Side-chain changes in a minibinder against a Brassicaceae F-box protein

The target is an F-box domain-containing protein from Brassicaceae.

Target sequence: MASSSSFYSPTPSTSMPQLMKPEEPRNWAELPPELISSILLRLNSIQILEKAQKVCRSWRRICKDPSMWRRVDMYNDGDLGSMGYDLEIMCRHAVDRSQGGLLEIDLWYFGTDELLNYIADRSSNLKSLRLIMCYPIADEGFVEAVRKLPLLEYLEVTYGAMSGEALKVAGQSCPNLKKLRLNSETNHQFNDEELNDKKALGIAESMPELRHLQLVGNTLTNRGLTAILDGCPHLEHLDLRKCFNVRLEGDLEKRCSERIRELRRPDDSTADHPYGFNIEDLLGPNNYYWDDLSAGYPYGANVYDLSDCSDDYSDEFY

Starting minibinder: MTKFEQEYSAYSMLEITSILLSEGFKSLAKEAFENVKNNYDIEEFSDKTKEYYEKLKKKLEELQ

Predicted structure:
């Protein structure tokens, strides 16, 4: 529905109307390869595999180039039962095409321990791993994977159930970790205050190079926050929204205000909500990565429909 | 197709329109833009997408 197949129909050197200059191509198959690559880099991995590689032989050849697969974004809306393809199979295929050159991967909803470890086994140079609402991933699978990813700089676990011990292993395994997003679906606190700080302590003990920390909905107390500030001396961005066991007063308030360039406080608005889908954060060039340490790769998803009834593709993902 | 998928698909086509314009492929750029115009209800989308749509619409009109 969103795409017109006439827009993407391969037509070899079809006679062009004389209403246009002869050098201007009138179909997508005639675009220069460099431009095709530029277009493809704007598409997420699902769009490339399901649509773009089916346009013609030249598009398919470019879509198979490992350089196209340094970043894999498997964004979807979570309605897995309504899709005509298997995202896990697609993801494994994308990882295979990277030929070990994968630098960034985002998994949305469908991630499992087995898939995560398939990725980790084949992608030792990975710099960015984002696990968004991947509920099946458990501590054991997560820990096994991060031990294979020593170059990791950005980790996100949103609505996952990673323990403080798993986070400590991640920090120990990934000494270059600069950015962590660890967002909770609900702020479930324990009666024992020591249990509320377990994740904060895992971070504080193992991630000394962190510059950006997002902990929306975390149960940490002022003790956990103090540990983070002590253990992460380079922290510049701190998001404590919905951390209702934190009270930024007195000396702790002063430490945060003096050291943290961007501070989001427990009661601050979540209108740009990290717990839910915010399409504006995912549109266009990556506006999430403004600092020099993580610049260079878009992290958002772009959806692009390329209708095509011919199907080299159908048997690979079903 | 969900509302999110519709807006992402539309925005991707706007980005492709912009790329084609900057590289001088005016006919394909117009085709990509017309795809958005004809297949999506832009007024239902975010302000970011609506602003981008109008920017590209103006650029395409200047090519006439």
């Amino acid at each position: 529905m969103a795409s017109s197949s006439s827009f993407y129909s391969p037509t070899p050197s079809t006679s062009m109307p004389q209403l246009m200059k002869p050098e201007e191509p009138r179909n997508w198959a005639e675009l220069p390869p460099e431009l095709i690559s530029s277009i493809l880099l704007r598409l997420n991995s699902i769009q490339i595999l399901e649509k773009a590689q089916k346009v013609c032989r030249s598009w398919r050849r470019i879509c198979k180039d490992p350089s196209m697969w340094r970043r894999v974004d498997m964004y979807n809306d979570g309605d897995l039962g309504s899709m005509g393809y298997d995202l896990e199979i697609m993801c494994r295929h994308a990882v295979d095409r990277s030929q070990g050159g994968l630098l960034e991967i985002d998994l949305w909803y469908f991630g499992t321990d087995e898939l995560l470890n398939y990725i980790a086994d084949r992608s030792s140079n990975l710099k960015s791993l984002r696990l968004i609402m991947c509920y099946p991933i458990a501590d054991e699978g997560f820990v096994e994977a991060v031990r294979k990813l020593p170059l990791l700089e950005y980790l996100e676990v949103t609505y996952g159930a990673m323990s403080g011990e798993a986070l400590k292993v991640a920090g120990q395994s990934c000494p270059n970790l600069k950015k962590l997003r660890l967002n909770s679906e609900t702020n479930h606190q324990f009666n024992d205050e020591e249990l509320n700080d377990k994740k904060a302590l895992g971070i504080a003990e193992s991630m000394p190079e962190l510059r950006h920390l997002q902990l929306v909905g975390n149960t940490l107390t002022n003790r956990g926050l103090t540990a983070i500030l002590d253990g992460c001396p380079h922290l510049e961005h701190l998001d404590l929204r919905k951390c209702f066991n934190v009270r930024l007063e007195g000396d702790l308030e002063k430490r945060c205000s003096e050291r943290i360039r961007e501070l989001r406080r427990p009661d601050d608005s979540t209108a740009d909500h990290p717990y839910g889908f915010n399409i504006e954060d995912l549109l266009g060039p990556n506006n999430y990565y403004w600092d020099d340490l993580s610049a260079g790769y878009p992290y958002g998803a772009n959806v692009y429909d390329l209708s095509d009834c011919s199907d080299d593709y159908s048997d690979e993902f079903y | 197709m969900t509302k999110f998928e519709q807006e992402y698909s539309a925005y991707s086509m706007l980005e492709i329109t912009s790329i084609l314009l900057s590289e001088g492929f005016k006919s394909l750029a117009k085709e990509a833009f017309e795809n958005v115009k004809n297949n999506y209800d832009i007024e239902e989308f975010s302000d970011k997408t609506k602003e981008y749509y109008e920017k590209l619409k103006k650029k395409l009109e200047e090519l006439q």

All structures and binding effects described here come from computation, and none has been measured.

1. What does E15D+E31A, in the binder's first and second helices, do to the starting design? It is predicted to be deleterious. One acidic side chain becomes shorter and another gives way to a methyl group. Neither version can be placed reliably on the target, so contacts cannot explain the difference. The starting design remains the baseline.

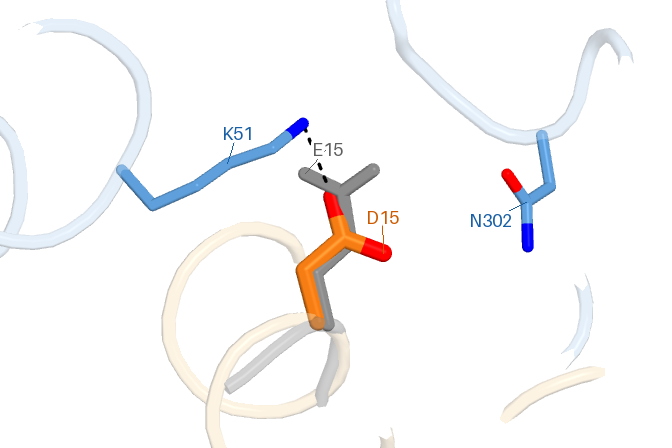
E15D is shown with target Lys51 and Asn302, with the old side chain gray, the new one orange and target residues blue. Here and below, any dashes link polar atoms that lie close in one sampled model; the text counts only contacts that most of the models share.

2. How does E5Q+F25Y+S27Y fare? This variant is a better predicted binder and becomes the baseline. A credible binding position emerges: binder Tyr25, in the loop after helix 1, rests on target Leu31, Pro32 and Leu35, while Tyr27 in helix 2 lies against target Leu19, Met20 and Lys21. Gln5 in helix 1 only grazes target Met83. Aromatic rings plausibly suit these largely nonpolar surfaces, though no single change can be credited.

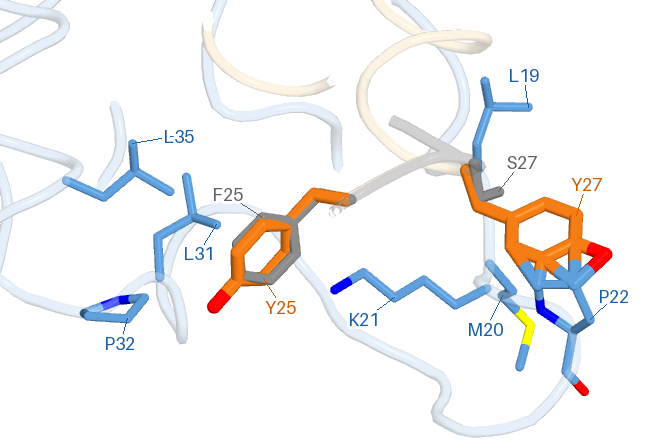
F25Y and S27Y appear with target Leu19, Met20, Lys21, Leu31, Pro32 and Leu35.

3. What follows from I16F+N35I+N39K? The calculation disfavors it. In the baseline, Ile16 of helix 1 sits against target Trp28 and Ile39, whereas Asn35 and Asn39 of helix 2 make no lasting contact. The variant has no dependable placement. A phenyl ring may be too bulky where isoleucine fits, but the helix 2 changes could also contribute.

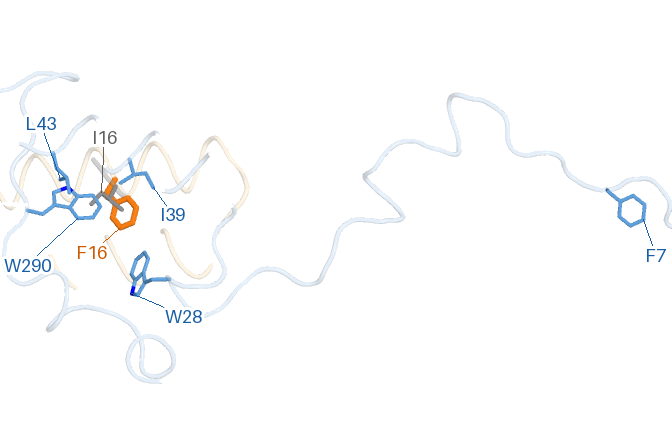
I16F is drawn with target Trp28, Ile39 and Leu43.

4. Where does F4E+S12N+E31A lead? It is predicted to be neutral, and the baseline stays. In helix 1, Phe4 lies against target Tyr75, Asp77 and Ile279, but Glu4 finds no steady partner. Binder Ser12's hydrogen bond to target Gln47 gives way to Asn12 resting on target Lys51. In helix 2, Glu31 bonds to the backbone of target Gln18 and Leu19, while Ala31 just brushes target Leu31 and Leu35. The binder sits differently, which may offset the losses.

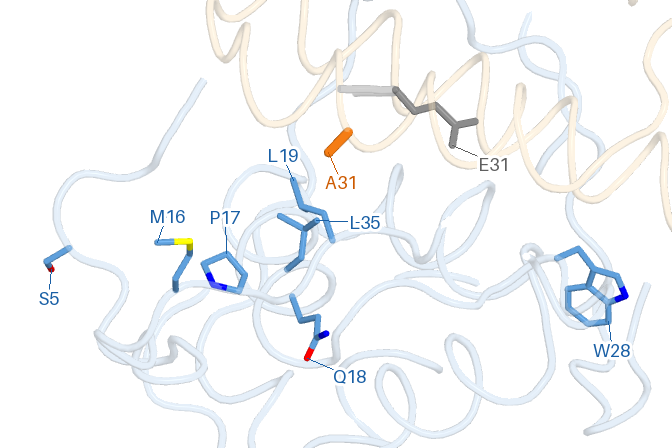
E31A is shown with target Pro17, Gln18, Leu19 and Leu35.

5. What is the effect of Y11M+L20K+G24T? It is predicted to be strongly deleterious. Helix 1 of the baseline sets Tyr11 against target Leu283 and Gly284, and Leu20 against target Trp28 and Leu31; the binder's loop residue Gly24 has no regular partner. The variant cannot be positioned with confidence. Bringing a charged lysine to a hydrophobic patch is one likely cost, and replacing a flexible loop glycine may be another.

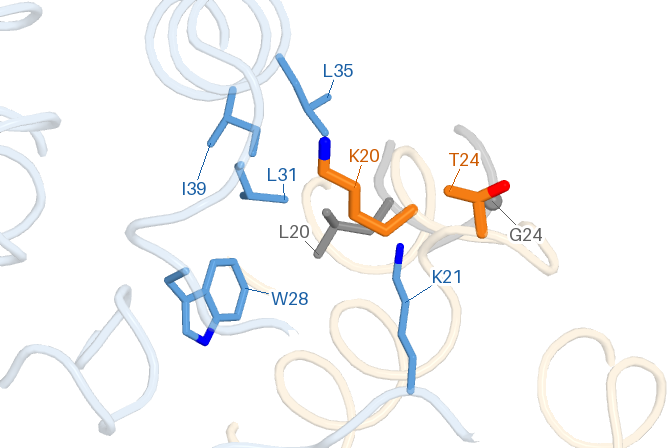
L20K and G24T appear with target Lys21, Trp28, Leu31, Leu35 and Ile39.

6. How does the helix 1 pair F4Y+L20Y compare with the baseline? It is a much poorer predicted binder. No reliable complex remains to show what replaces binder Phe4's contacts with target Tyr75, Asp77 and Ile279, or binder Leu20's with target Trp28 and Leu31. The first change adds only a hydroxyl, whereas the second puts a large ring in place of a compact aliphatic group, so crowding at position 20 is a possible cause.

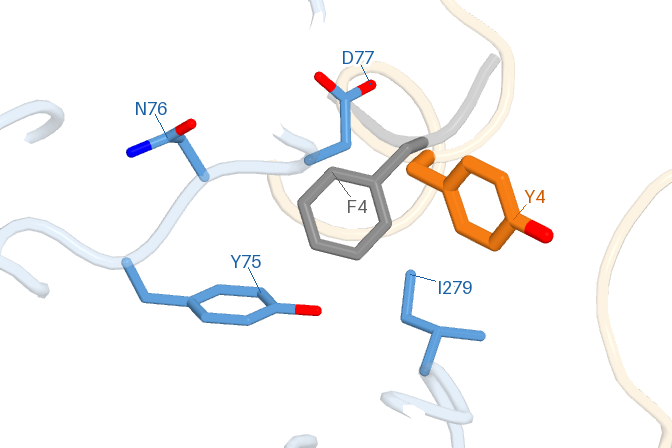
F4Y is drawn with target Tyr75, Asn76, Asp77 and Ile279.

7. What happens with E15D+I16D+A32P? The calculation disfavors it. In the baseline, binder Glu15 touches target Gly284, while binder Ile16 and Ala32 both meet target Trp28. The variant has no well-defined placement. Aspartate is a poor chemical match for the nonpolar surroundings of position 16, and proline may disrupt helix 2, so either could be responsible.

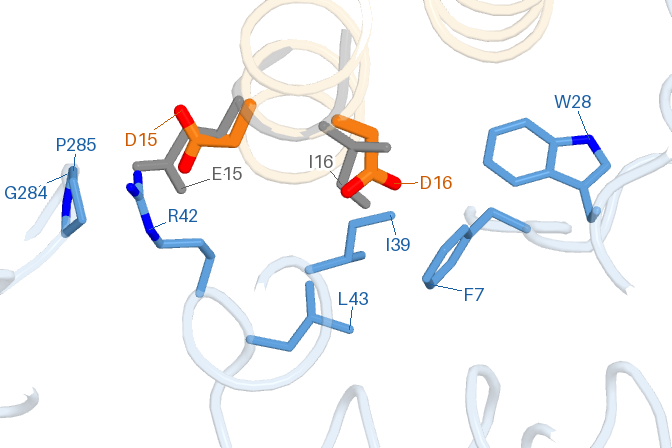
I16D and E15D are shown with target Trp28, Ile39, Arg42 and Gly284.

8. What comes of S9L+K30I? The pair is predicted to be neutral and is not kept. Ser9 in helix 1 skims target Gln47 and Lys51, and leucine likewise only skims Gln47. Position 30 in helix 2 has no stable contact either way. The binder shifts, losing hydrogen bonds from its Thr2 to target Asp77 and its Ser12 to target Gln47. The contacts do not explain why this costs so little.

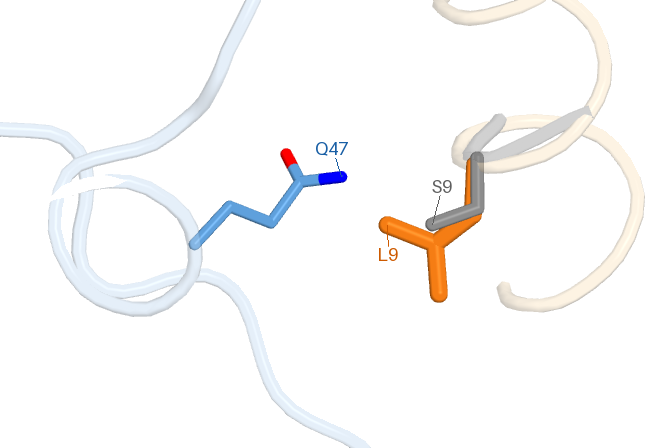
S9L appears with target Gln47.

9. How does the calculation treat F4Y+S9D+K26Y? It strongly favors the set, which becomes the baseline. Binder Asp9 hydrogen-bonds to target Gln47, which serine hardly reached. Tyr26 in helix 2 bonds to target Glu24 where lysine had no steady contact, but does so through its backbone, leaving the ring's role unclear. Binder Tyr4 stays against target Ile279, and a shift brings binder Tyr8 onto target Leu282. Tyrosine is thus tolerated at position 4 here, which casts suspicion on L20Y in trial 6.

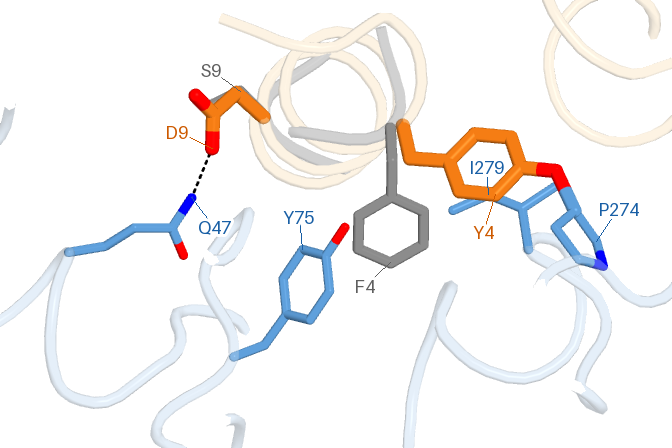
F4Y and S9D are drawn with target Gln47, Tyr75, Pro274 and Ile279.

10. What does E7Y+D9E do in helix 1? It gives a poorer predicted binder. Binder position 7 moves from target Leu283 to Ile279 and Glu280, and the longer acid at position 9 trades the hydrogen bond to target Gln47 for a salt bridge with Lys51. As the binder shifts, its Tyr8 leaves target Leu282 and its Lys48 loses a bond to the backbone of target Glu280. The new contacts apparently fail to repay these losses.

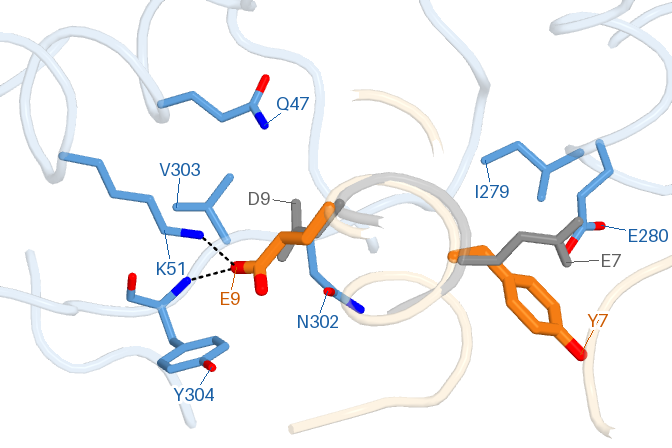
E7Y and D9E are shown with target Gln47, Lys51, Ile279 and Glu280.

11. What about E7R+E15R+D47W? It is predicted to be strongly deleterious. Binder Glu15 forms a salt bridge with target Arg42 in the baseline, but Arg15 bonds to that residue's backbone instead. The binder takes a different position, with its residue 7 leaving target Leu283 to pair with Asp77, and Trp47 in helix 3 just reaching target Tyr297. Removing three acids while adding two arginines may upset the charge matching that orients the binder.

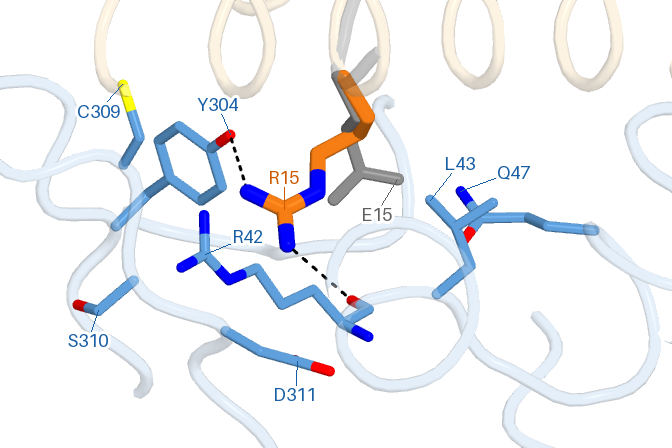
E15R appears with target Arg42, Leu43 and Gln47.

12. How does Y8W+L28D+K48N turn out? It is a much poorer predicted binder. Each helix has an engaged residue replaced: binder Tyr8 lies against target Asn44, Tyr75 and Leu282 and bonds to Asp73; binder Leu28 meets target Arg26, Trp28 and Leu31; and binder Lys48 bonds to target Glu280 and Leu283. No trustworthy placement survives. An acid beside target Trp28 is a plausible liability, but the changes cannot be separated.

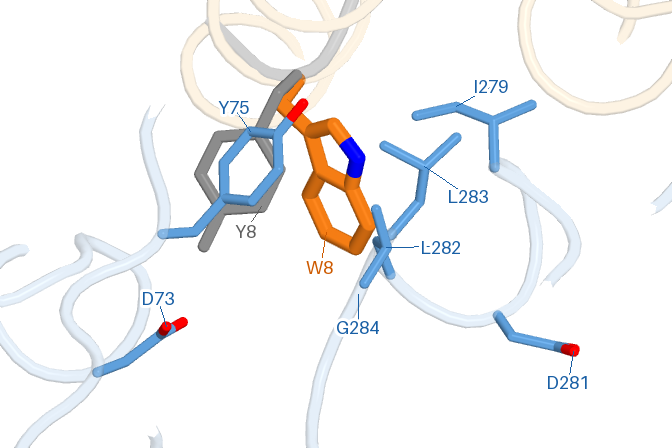
Y8W is drawn with target Asp73, Tyr75, Ile279 and Leu282.

13. What results from S46R+D47Q, where a loop enters helix 3? The calculation strongly disfavors it. In the baseline, binder Ser46 hydrogen-bonds to target Glu280, which binder Asp47 lightly touches. In the variant, Arg46 forms a salt bridge with target Asp77 and Gln47 has no lasting partner. The binder docks differently, suggesting that a new ion pair need not make up for a rearranged interface.

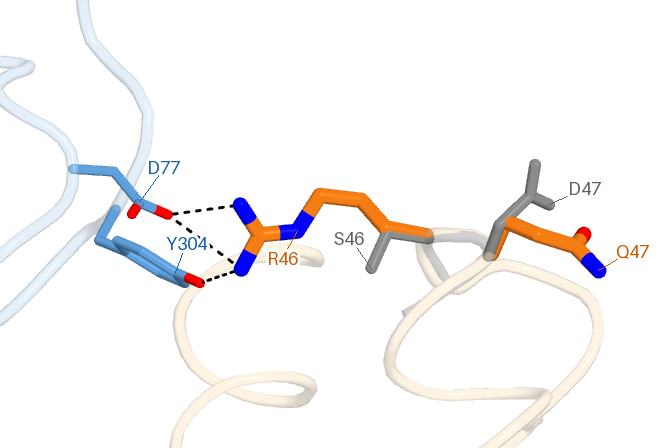
S46R and D47Q are shown with target Asp77 and Tyr304.

14. Where does E15V+Y25W+A32G leave the design? It is predicted to be deleterious, so the baseline stands. Binder Val15 rests on target Leu43 but cannot keep glutamate's salt bridge with Arg42. In the binder's loop, Trp25 retains target Pro25 and Leu35 and adds Glu24, but loses tyrosine's contacts with Leu31 and Pro32. Binder Gly32 scarcely reaches target Trp28, which alanine lay against. The binding position changes, and any of these losses may matter.

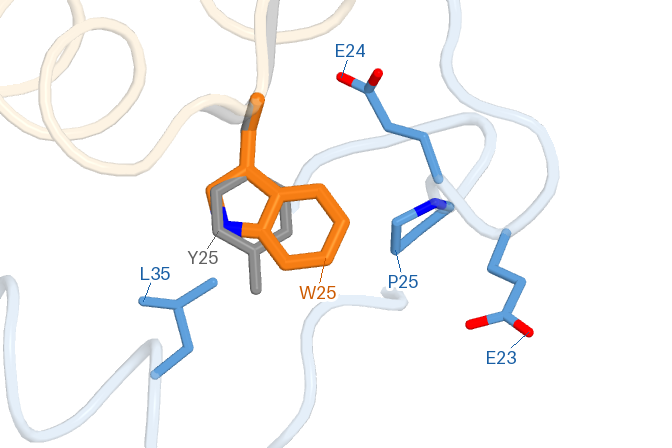
Y25W appears with target Glu23, Glu24, Pro25 and Leu35.

15. What is the outcome of S12T+S22E+L28A? It is predicted to be beneficial and is carried forward. Binder Thr12 keeps serine's hydrogen bond to target Gln47 and, with an extra methyl group, also meets Lys51. Glu22, late in helix 1, turns an idle position into a salt bridge with target Arg42. Binder Ala28 retains only target Leu31 among leucine's packing partners. The smaller side chain may let the binder settle differently, and its Tyr4 now bonds to target Asp77 and touches Ser82.

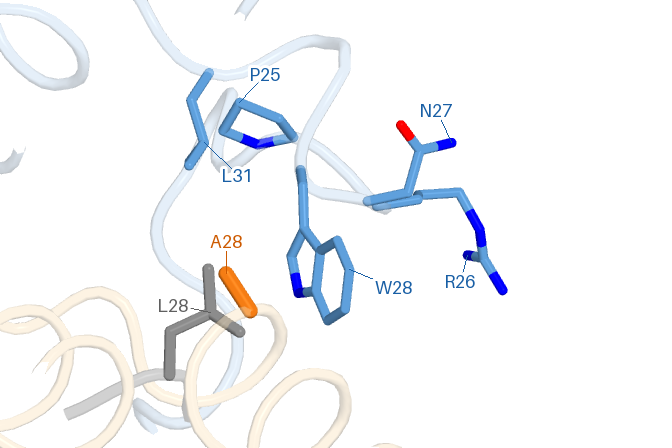
L28A is drawn with target Arg26, Trp28 and Leu31.

16. How does Y8F+A32G fare? It is a better predicted binder and becomes the baseline. Without the hydroxyl, binder Phe8 gives up a hydrogen bond to target Asn44, but its packing extends from Ile46 and Gln47 to Glu50 and Tyr85. Binder Gly32 again only grazes target Trp28, while a shift brings binder Leu20 against target Trp28 and Leu31. Closer nonpolar packing may explain the gain. A32G also belongs to the disfavored set in trial 14, so its own effect is uncertain.

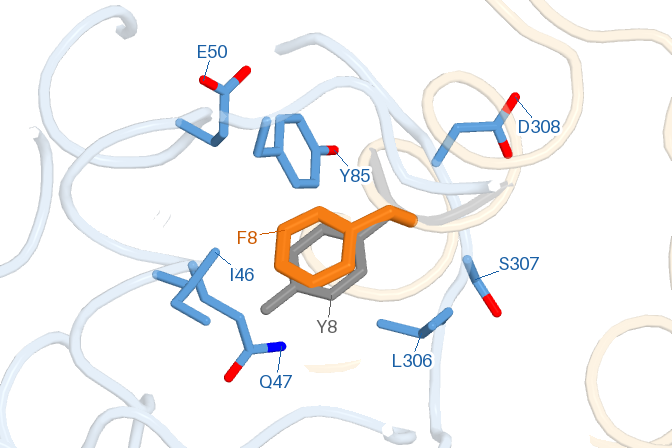
Y8F is shown with target Ile46, Gln47, Glu50 and Tyr85.

17. What does Q6R+E22V+K48E do? It is predicted to be neutral and is not adopted. Binder positions 6 and 48 have no steady target contact in this baseline or in the variant. Val22 removes the salt bridge to target Arg42, and the binder shifts without evident cost, suggesting that this particular ion pair is dispensable.

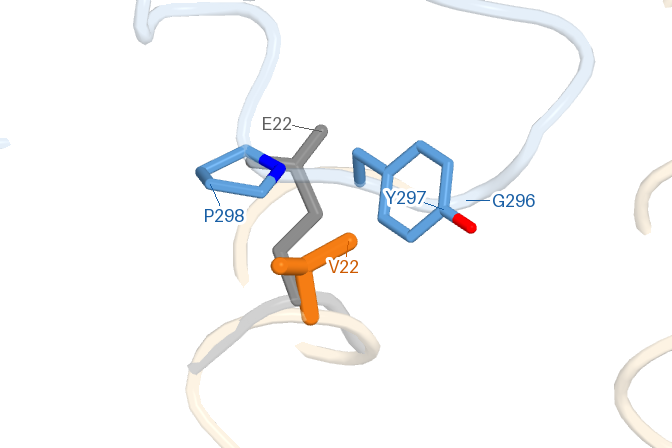
E22V appears with target Gly296, Tyr297 and Pro298.

The best design overall is that of trial 16, a far better predicted binder than the start, with a confidently modelled interface. It carries F4Y+E5Q+Y8F+S9D+S12T+S22E+F25Y+K26Y+S27Y+L28A+A32G.

Final sequence: MTKYQQEFDAYTMLEITSILLEEGYYYAAKEGFENVKNNYDIEEFSDKTKEYYEKLKKKLEELQ

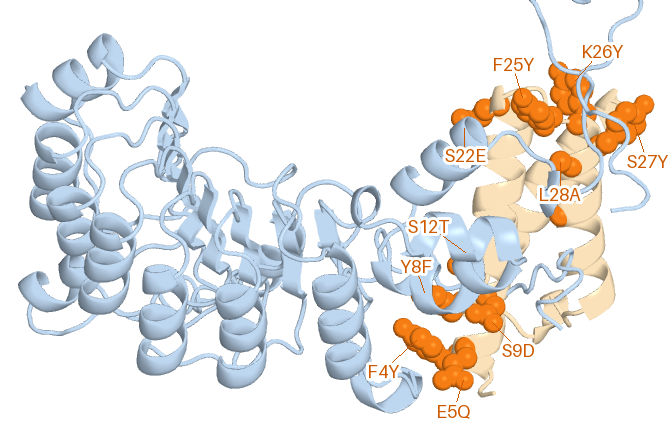
The whole final complex shows the target in pale blue and the binder in pale orange, with side chains that differ from the start as orange spheres.

What does this target want from a binder? The predictions favor an interface carried by helix 1, the following loop and the start of helix 2. At its center, the binder's aliphatic Ile16, Ile19 and Leu20 cover a hydrophobic surface that includes target Trp28, Leu31, Ile39 and Leu43. Aromatic rings flank this core: binder Tyr4 bonds to target Asp77, binder Phe8 lies on target Ile46 and Tyr85, and binder Tyr25 covers target Pro25, Leu31, Pro32 and Leu35.

Polar partners complete the modelled fit. Binder Thr12 and Glu15 hydrogen-bond to target Gln47, and binder Gln5 to the backbone of target Met83 and Gly84. Binder Glu22 and Glu23 pair with target Arg42, although Glu22 appears replaceable. The backbone of binder residues 26 to 28 bonds to target Glu24 and Trp28. Binder Asp9 touches target Lys51 but lies near the like-charged Glu50, so its final value is unclear.

The predictions disfavor variants with charges or aromatic rings at binder positions 16 and 20, tryptophan at 8 or 25, aspartate at 28, proline in helix 2, or arginine at 7, 15 or 46. Because every trial combines changes, these are inferences from combinations. Throughout, a new salt bridge is no guarantee of better predicted binding, particularly when the whole binder moves as it forms.